User: The target is a DUF4430 domain-containing protein from Nibribacter.

Target sequence: MAQASQPEKELTVTLNGKPINFEEKYSIDQLRGKLDFTIKDANLVKVTIYLIRGALPFNIYTINGPDDYKDFQFAEWLKGNKGKAKEGKGFQHAKRGDRVLFEYVWDGGASAVNLHLK

Starting binder: ELSKSLANYLLSALVFADDDGMVFMFFINKDGKIPDWVPMSIEAAKALYDAYKKGDIKSMKNILKARPIFTEEEIKKIGKFIEEFLRENGLIKQ

In silico complex, binder last:
Amino acid sequence: MAQASQPEKELTVTLNGKPINFEEKYSIDQLRGKLDFTIKDANLVKVTIYLIRGALPFNIYTINGPDDYKDFQFAEWLKGNKGKAKEGKGFQHAKRGDRVLFEYVWDGGASAVNLHLK
Amino acid sequence: ELSKSLANYLLSALVFADDDGMVFMFFINKDGKIPDWVPMSIEAAKALYDAYKKGDIKSMKNILKARPIFTEEEIKKIGKFIEEFLRENGLIKQ
Repeated sequence: MAQASQPEKELTVTLNGKPINFEEKYSIDQLRGKLDFTIKDANLVKVTIYLIRGALPFNIYTINGPDDYKDFQFAEWLKGNKGKAKEGKGFQHAKRGDRVLFEYVWDGGASAVNLHLK
Repeated sequence: ELSKSLANYLLSALVFADDDGMVFMFFINKDGKIPDWVPMSIEAAKALYDAYKKGDIKSMKNILKARPIFTEEEIKKIGKFIEEFLRENGLIKQ
């Protein structure tokens, strides 16, 4: 019979193979390269990335599987170079003090972690 | 704008939808202070509902682990809101 809670699951985010330390702040230039996402002993279902200023999310990127992130240029997305948003020209770019929320879903639950920008 | 959520201190809005899916956002009024919101994909919202249905507060806390930090009473209100929202939108059965 299944128990009430699943074990805690932690997302590992690597940048060019090197783990991001979520206790530290990063400049956009430090975030150049390719992201990869893994979760120990579980199947990662979805990652949703929110760019947030104060209390307001102003950009979102969705990763539904490995094919969505193998060519994803995270730092360029933060600078507004990767958007499909040709509509408003009000495209938002990241600034010092913003945070990036990584929401992740696996086959047993969901959680989230913040990356703070400097 | 804001969703047609229940008037029990939690507000939600469906703000961003594109070809990749929907994202739900919840505005939460904590003790009359400036509301915070919690962005959440539909998959995460369903995971939250599943935990709420089981009474699994620990899993609900994990799913809501971003900012702000919620009390247990607030978590239960969020769970009730998620259930009602998903039911009203046909994302779970009656």

All structures and outcomes here come from computation, not experiment.

The first design mutates the binder with Leu14Glu, Trp37Leu and Ala47Val. Trp37, in a loop, lies against target Ala55, Leu56 and Pro57, helical Ala47 grazes target Gly109 and Ala110, and Leu14 makes no steady contact. Is it predicted to bind better or worse than the start?

Expert: Far better, so it becomes the reference. Leu37 keeps only target Pro57, Val47 now packs against target Gly109 and Ala110, and Glu14 makes no contact. Valine plausibly fills space that alanine leaves open, though no single mutation can take the credit.

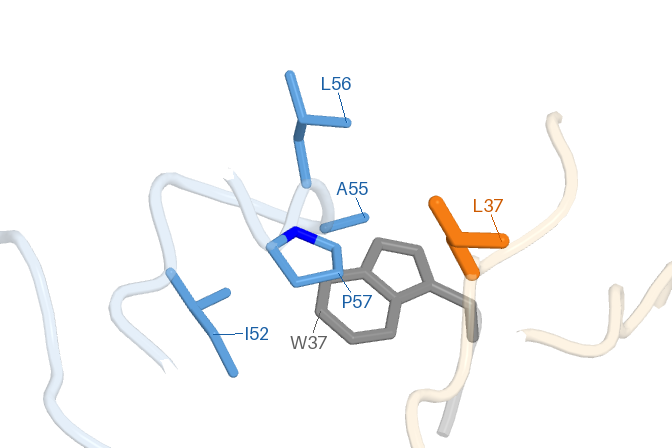
Trp37Leu beside target Ala55, Leu56 and Pro57, with the old side chain gray, the new one orange and target residues blue. Only one of the repeated predictions is pictured each time, with dashes for its possible hydrogen bonds; the text goes by what most predictions agree on, which may be fewer bonds.

User: Binder Asp20, in a loop, brushes target Asn64 and Lys86, while helical Glu43 forms a salt bridge with target Lys46. What's the predicted outcome of Asp20Arg with Glu43Lys?

Expert: A large reduction in binding, with no reliable placement of the binder. Both mutations put positive charge near target lysines, so repulsion is a likely cause.

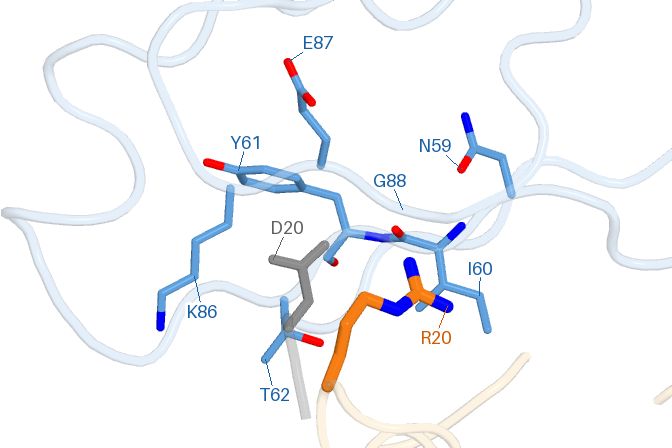
Asp20Arg, overlaid on the reference pose, near target Ile60, Thr62 and Lys86.

User: On the binder's strands, Met25 touches target Pro57 and Ile60, and Pro39 touches target Tyr50 and Pro57. Helical Glu83 has no partner. What do Met25Ile, Pro39Ser and Glu83Asp do to the modelled strength of the complex?

Expert: They weaken it. Ile25 loses contact, Ser39 only skims the target, and Asp83 stays uninvolved. Thinner hydrophobic packing around target Pro57 probably accounts for this.

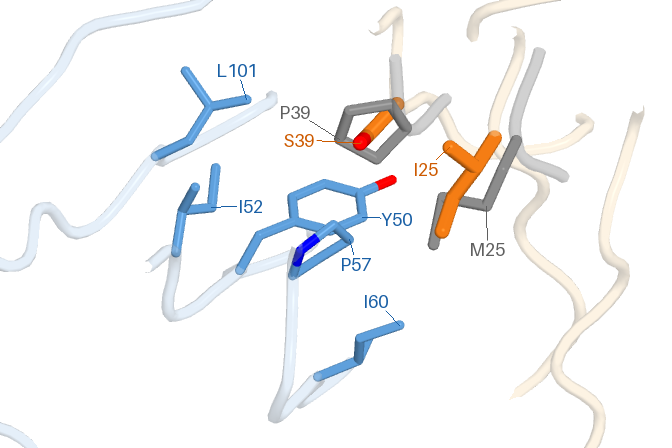
Pro39Ser and Met25Ile with target Tyr50, Pro57 and Ile60.

User: Binder Glu14, Lys33 and Ile57, in a strand, loop and helix respectively, have no lasting target contact. If we make Glu14Ser, Lys33Glu and Ile57Leu, do we lose affinity?

Expert: Yes, predicted affinity falls. The new residues don't engage the target either, so the contacts leave this unexplained.

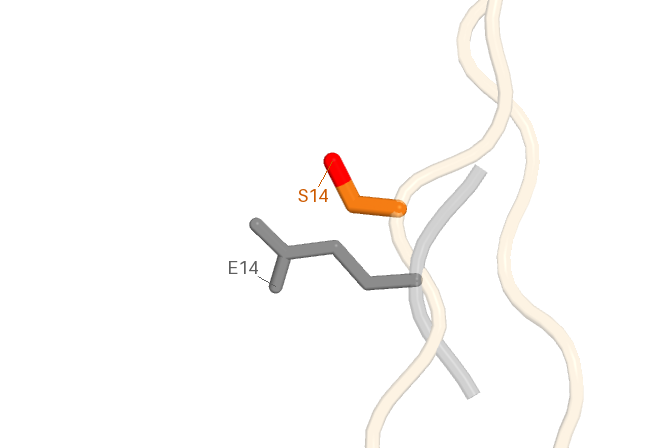
Glu14Ser, with no target residue near enough to draw.

User: Binder strand residue Ser41 hydrogen-bonds with target Tyr50 and Glu103. Helical Lys58 touches target Ser5, and loop residue Arg67 rests on target Leu101 and salt-bridges Glu103. Would a design with Ser41Tyr, Lys58Ser and Arg67Tyr bind better or worse?

Expert: Far worse than the reference, by prediction, and no dependable pose emerges. Tyrosine may be too bulky for serine's hydrogen-bonded site, and replacing arginine removes a charge pair.

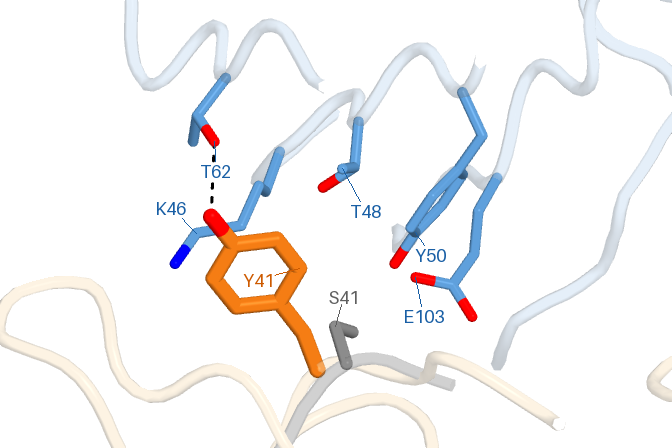
Ser41Tyr among target Thr48, Tyr50 and Glu103.

User: What's the computed outcome of Leu2Phe, Pro35Leu and Pro39Ala? The first two alter loop residues without steady contacts, while Pro39 sits on target Tyr50 and Pro57.

Expert: A large reduction in binding. Ala39 keeps target Tyr50 but loses Pro57. Binder Val23 and Met25 also lose packing, although Met22 and Leu37 gain some. As with serine, the missing proline ring may unsettle this patch.

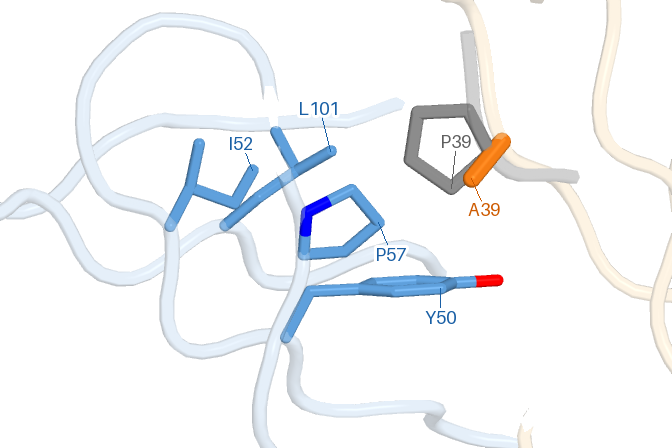
Pro39Ala beside target Tyr50 and Pro57.

User: Binder Ile63, in the second helix, touches target Ala110. What does Ile63Val, together with Leu2Phe in the noncontacting loop, do to the strength of the complex?

Expert: It is predicted to strengthen it, and this design becomes the reference. Val63 keeps the packing and adds a backbone-to-backbone hydrogen bond with target Ala110, though binder Asp56 loses its bond to target Ser5. Phe2 makes no steady contact, so the smaller valine letting the backbones approach is the likelier explanation.

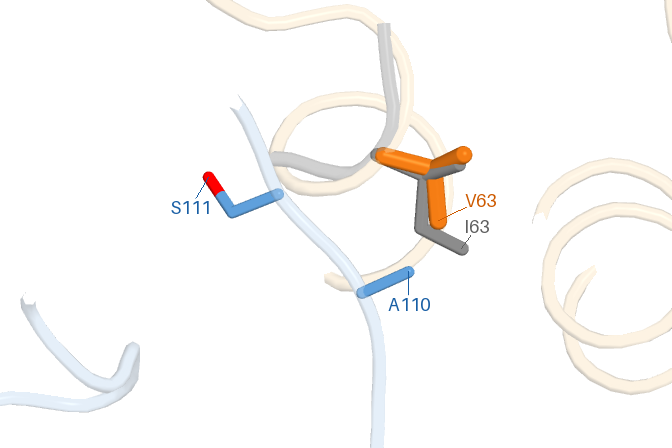
Ile63Val next to target Ala110 and Ser111.

User: If we make Ala17Ile, Met25Ile and Arg67Tyr, do we lose affinity? Strand residue Ala17 has no partner, Met25 touches target Pro57, and Arg67 pairs with target Glu103.

Expert: Yes, expected affinity falls. Neither isoleucine engages the target, and Tyr67 lies on target Leu101 without a salt bridge. The binder shifts, and Val63 loses its backbone bond. Aromatic packing seems a poor substitute for the charge pair, though the other mutations may contribute.

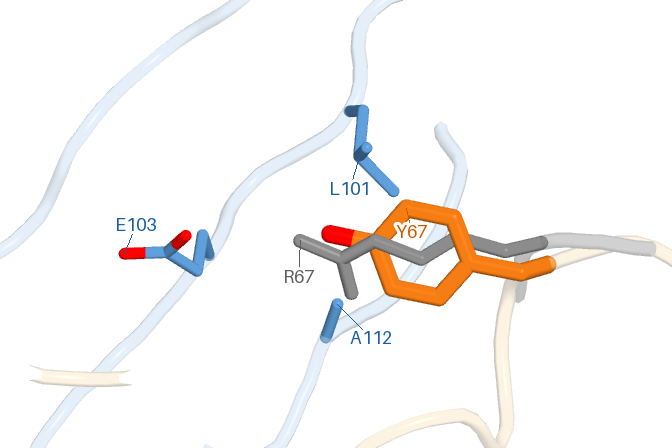
Arg67Tyr with target Leu101, Glu103 and Ala112.

User: Binder Ala17 remains out of contact, Pro39 meets target Tyr50 and Pro57, and Glu43 pairs with target Lys46. Would the design with Ala17Val, Pro39Ala and Glu43Ala bind the target better or worse than the reference?

Expert: Far worse in the prediction, which cannot place the binder with confidence. Removing both the proline ring and the acidic group probably takes away two anchors at once.

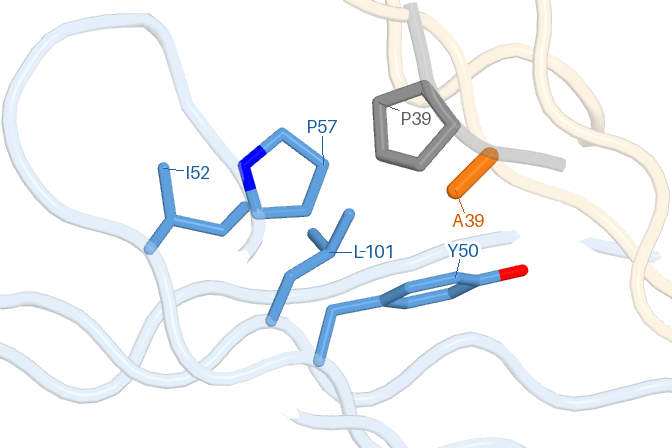
Pro39Ala, superimposed on the reference pose, near target Tyr50 and Pro57.

User: Binder Tyr9 in a loop, Met22 in a strand and Lys76 in a helix all lack steady contacts. What's the predicted outcome of Tyr9Asn, Met22Ile and Lys76Arg?

Expert: An improvement, and all three carry into the reference. Only Ile22 reaches the target, packing against its Tyr50 and Ile60. As the pose shifts, binder Phe24 gains target Pro57 and Ile60, and binder Asp36 gains target Ala55, while binder Val23 and Met25 give up contacts. Branched isoleucine suits strands and may seat this one better on the hydrophobic patch.

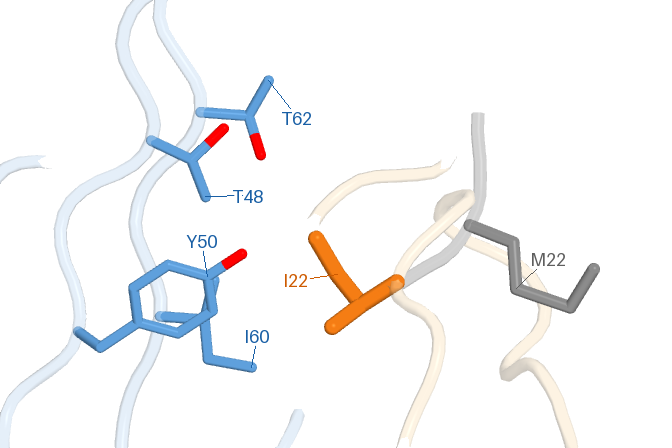
Met22Ile with target Thr48, Tyr50, Ile60 and Thr62.

User: Binder Ala44, in a helix, touches target Glu103. Loop residue Ala66 nestles against target Leu101, Ala112 and Val113, with a backbone hydrogen bond to Arg99. What do Ala44Met and Ala66Leu do to the complex's computed strength?

Expert: They weaken it greatly, leaving no trustworthy pose. At least one of these sites probably lacks room for a larger side chain.

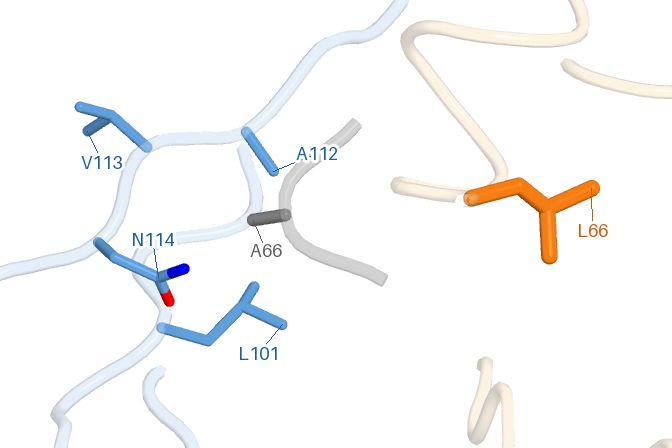
Ala66Leu, laid onto the reference pose, among target Leu101, Ala112 and Val113.

User: In the binder's loops, Phe2 now touches target Arg99, and Asp36 touches target Ala55. If we make Phe2Leu and Asp36Met, do we lose affinity?

Expert: No, predicted affinity is about the same, and the reference stands. Leu2 loses contact and Met36 only grazes target Ala55, suggesting that neither original side chain contributes much.

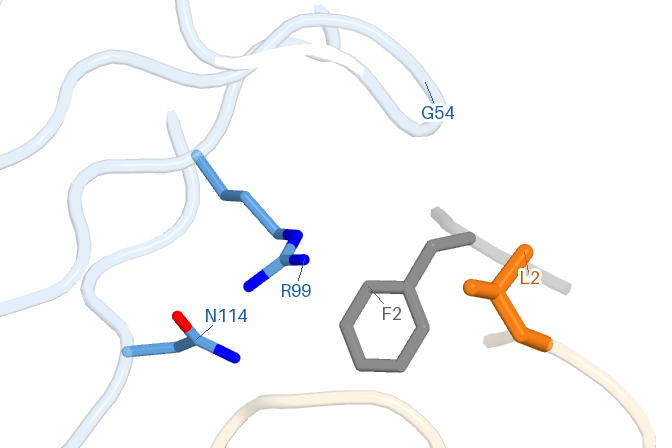
Phe2Leu near target Gly54, Arg99 and Asn114.

User: Binder Ile22 covers target Tyr50 and Ile60, Glu43 meets target Lys46 and Val105, and Arg67 meets target Leu101 and Glu103. Would a design with Ile22Val, Glu43Asp and Arg67Thr bind better or worse?

Expert: Far worse than the reference, as modelled. Val22 scarcely reaches target Tyr50, Asp43 keeps the salt bridge but loses target Val105, and Thr67 loses both partners. All three side chains are shorter, so reach appears to matter along with chemistry.

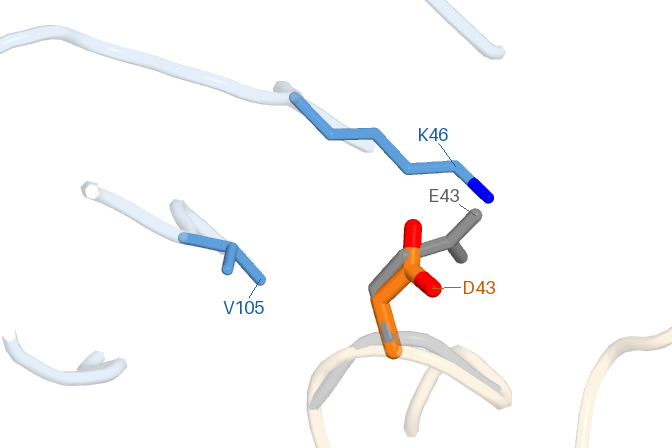
Glu43Asp beside target Lys46 and Val105.

User: Binder Asp20 now salt-bridges target Lys86, and Val47 rests on target Gly109 and Ala110. What's the expected outcome of Asp20Leu with Val47Phe?

Expert: A reduction in binding. Leu20 makes no contact. Phe47 adds target Val105 and Gly108, but binder Val63 loses its backbone bond and Phe24 loses target Ile60. The lost charge pair, or a ring that wedges the surfaces apart, could outweigh the extra packing.

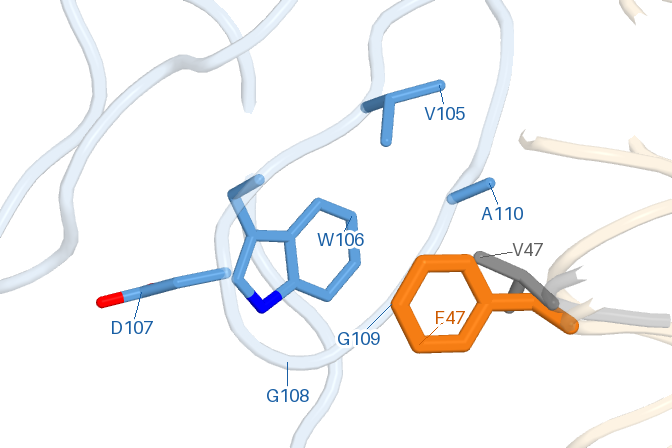
Val47Phe with target Val105, Gly108, Gly109 and Ala110.

User: Binder Ala66 and Arg67 both lie on target Leu101, bonding to target Arg99 and Glu103 respectively. What do Ala66Pro and Arg67Ala do to the complex's predicted strength?

Expert: They weaken it sharply. Pro66 touches target Leu101 and Asn114 but loses the Arg99 bond and the packing on Ala112 and Val113. Ala67 has no steady contact. Proline may distort the loop, and alanine cannot supply the salt bridge.

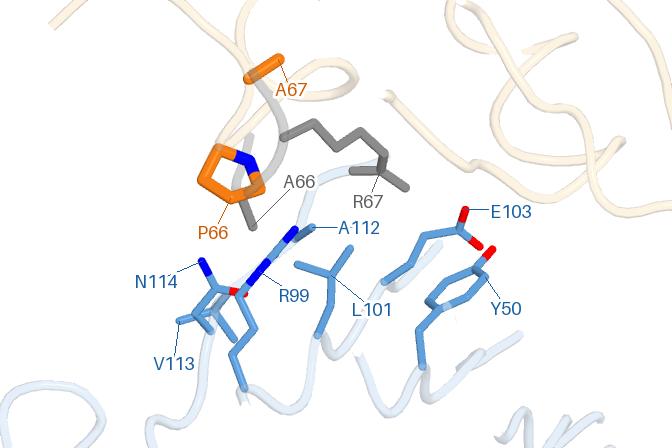
Ala66Pro and Arg67Ala with target Arg99, Leu101, Glu103 and Asn114.

User: Binder Asp20 pairs with target Lys86, and Lys58 just brushes target Ser5. If we make Asp20Glu and Lys58Gln, do we lose affinity?

Expert: Yes, computed affinity falls. Glu20 loses the salt bridge and merely skims target Lys84, Gln58 makes no contact, and binder Ala66 and Arg67 lose some packing. The bridge may depend on aspartate's length as well as its charge.

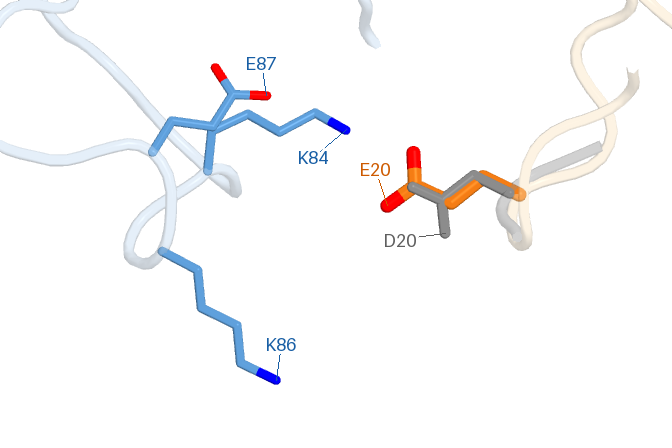
Asp20Glu near target Lys84, Lys86 and Glu87.

User: Which design is best overall?

Expert: The one carrying Leu2Phe, Tyr9Asn, Leu14Glu, Met22Ile, Trp37Leu, Ala47Val, Ile63Val and Lys76Arg. It has a confidently modelled interface and is predicted to bind far better than the start.

Its sequence: EFSKSLANNLLSAEVFADDDGIVFMFFINKDGKIPDLVPMSIEAAKVLYDAYKKGDIKSMKNVLKARPIFTEEEIRKIGKFIEEFLRENGLIKQ

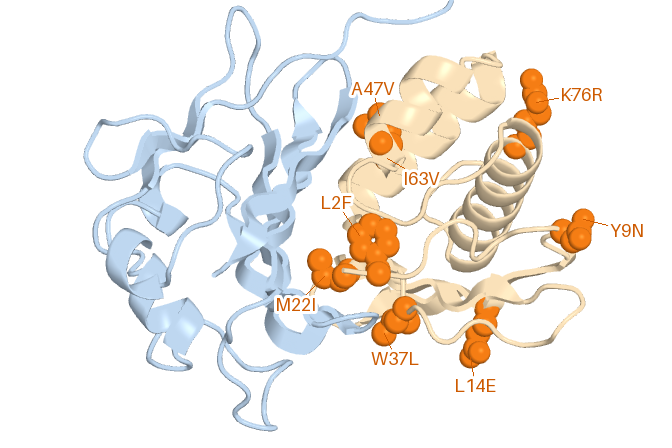
The final complex, with the target pale blue, the binder pale orange and side chains that differ from the start as orange spheres.

User: What does this target want from a binder?

Expert: The predictions favor hydrophobic cover over target Tyr50, Pro57 and Ile60, supplied by binder Ile22, Phe24, Leu37 and Pro39, and compact valines at binder positions 47 and 63 against target Ala110. They favor salt bridges of suitable reach, from binder Asp20, Glu43 and Arg67 to target Lys86, Lys46 and Glu103 respectively. They also favor small residues where the chains meet closely, at binder Ser41, Ala44 and Ala66.

Because the mutations come in groups, each preference is an inference. Taken together, the predictions argue against reversing or removing those charges, changing the length of the side chains that bear them, replacing binder Pro39, or crowding the small sites.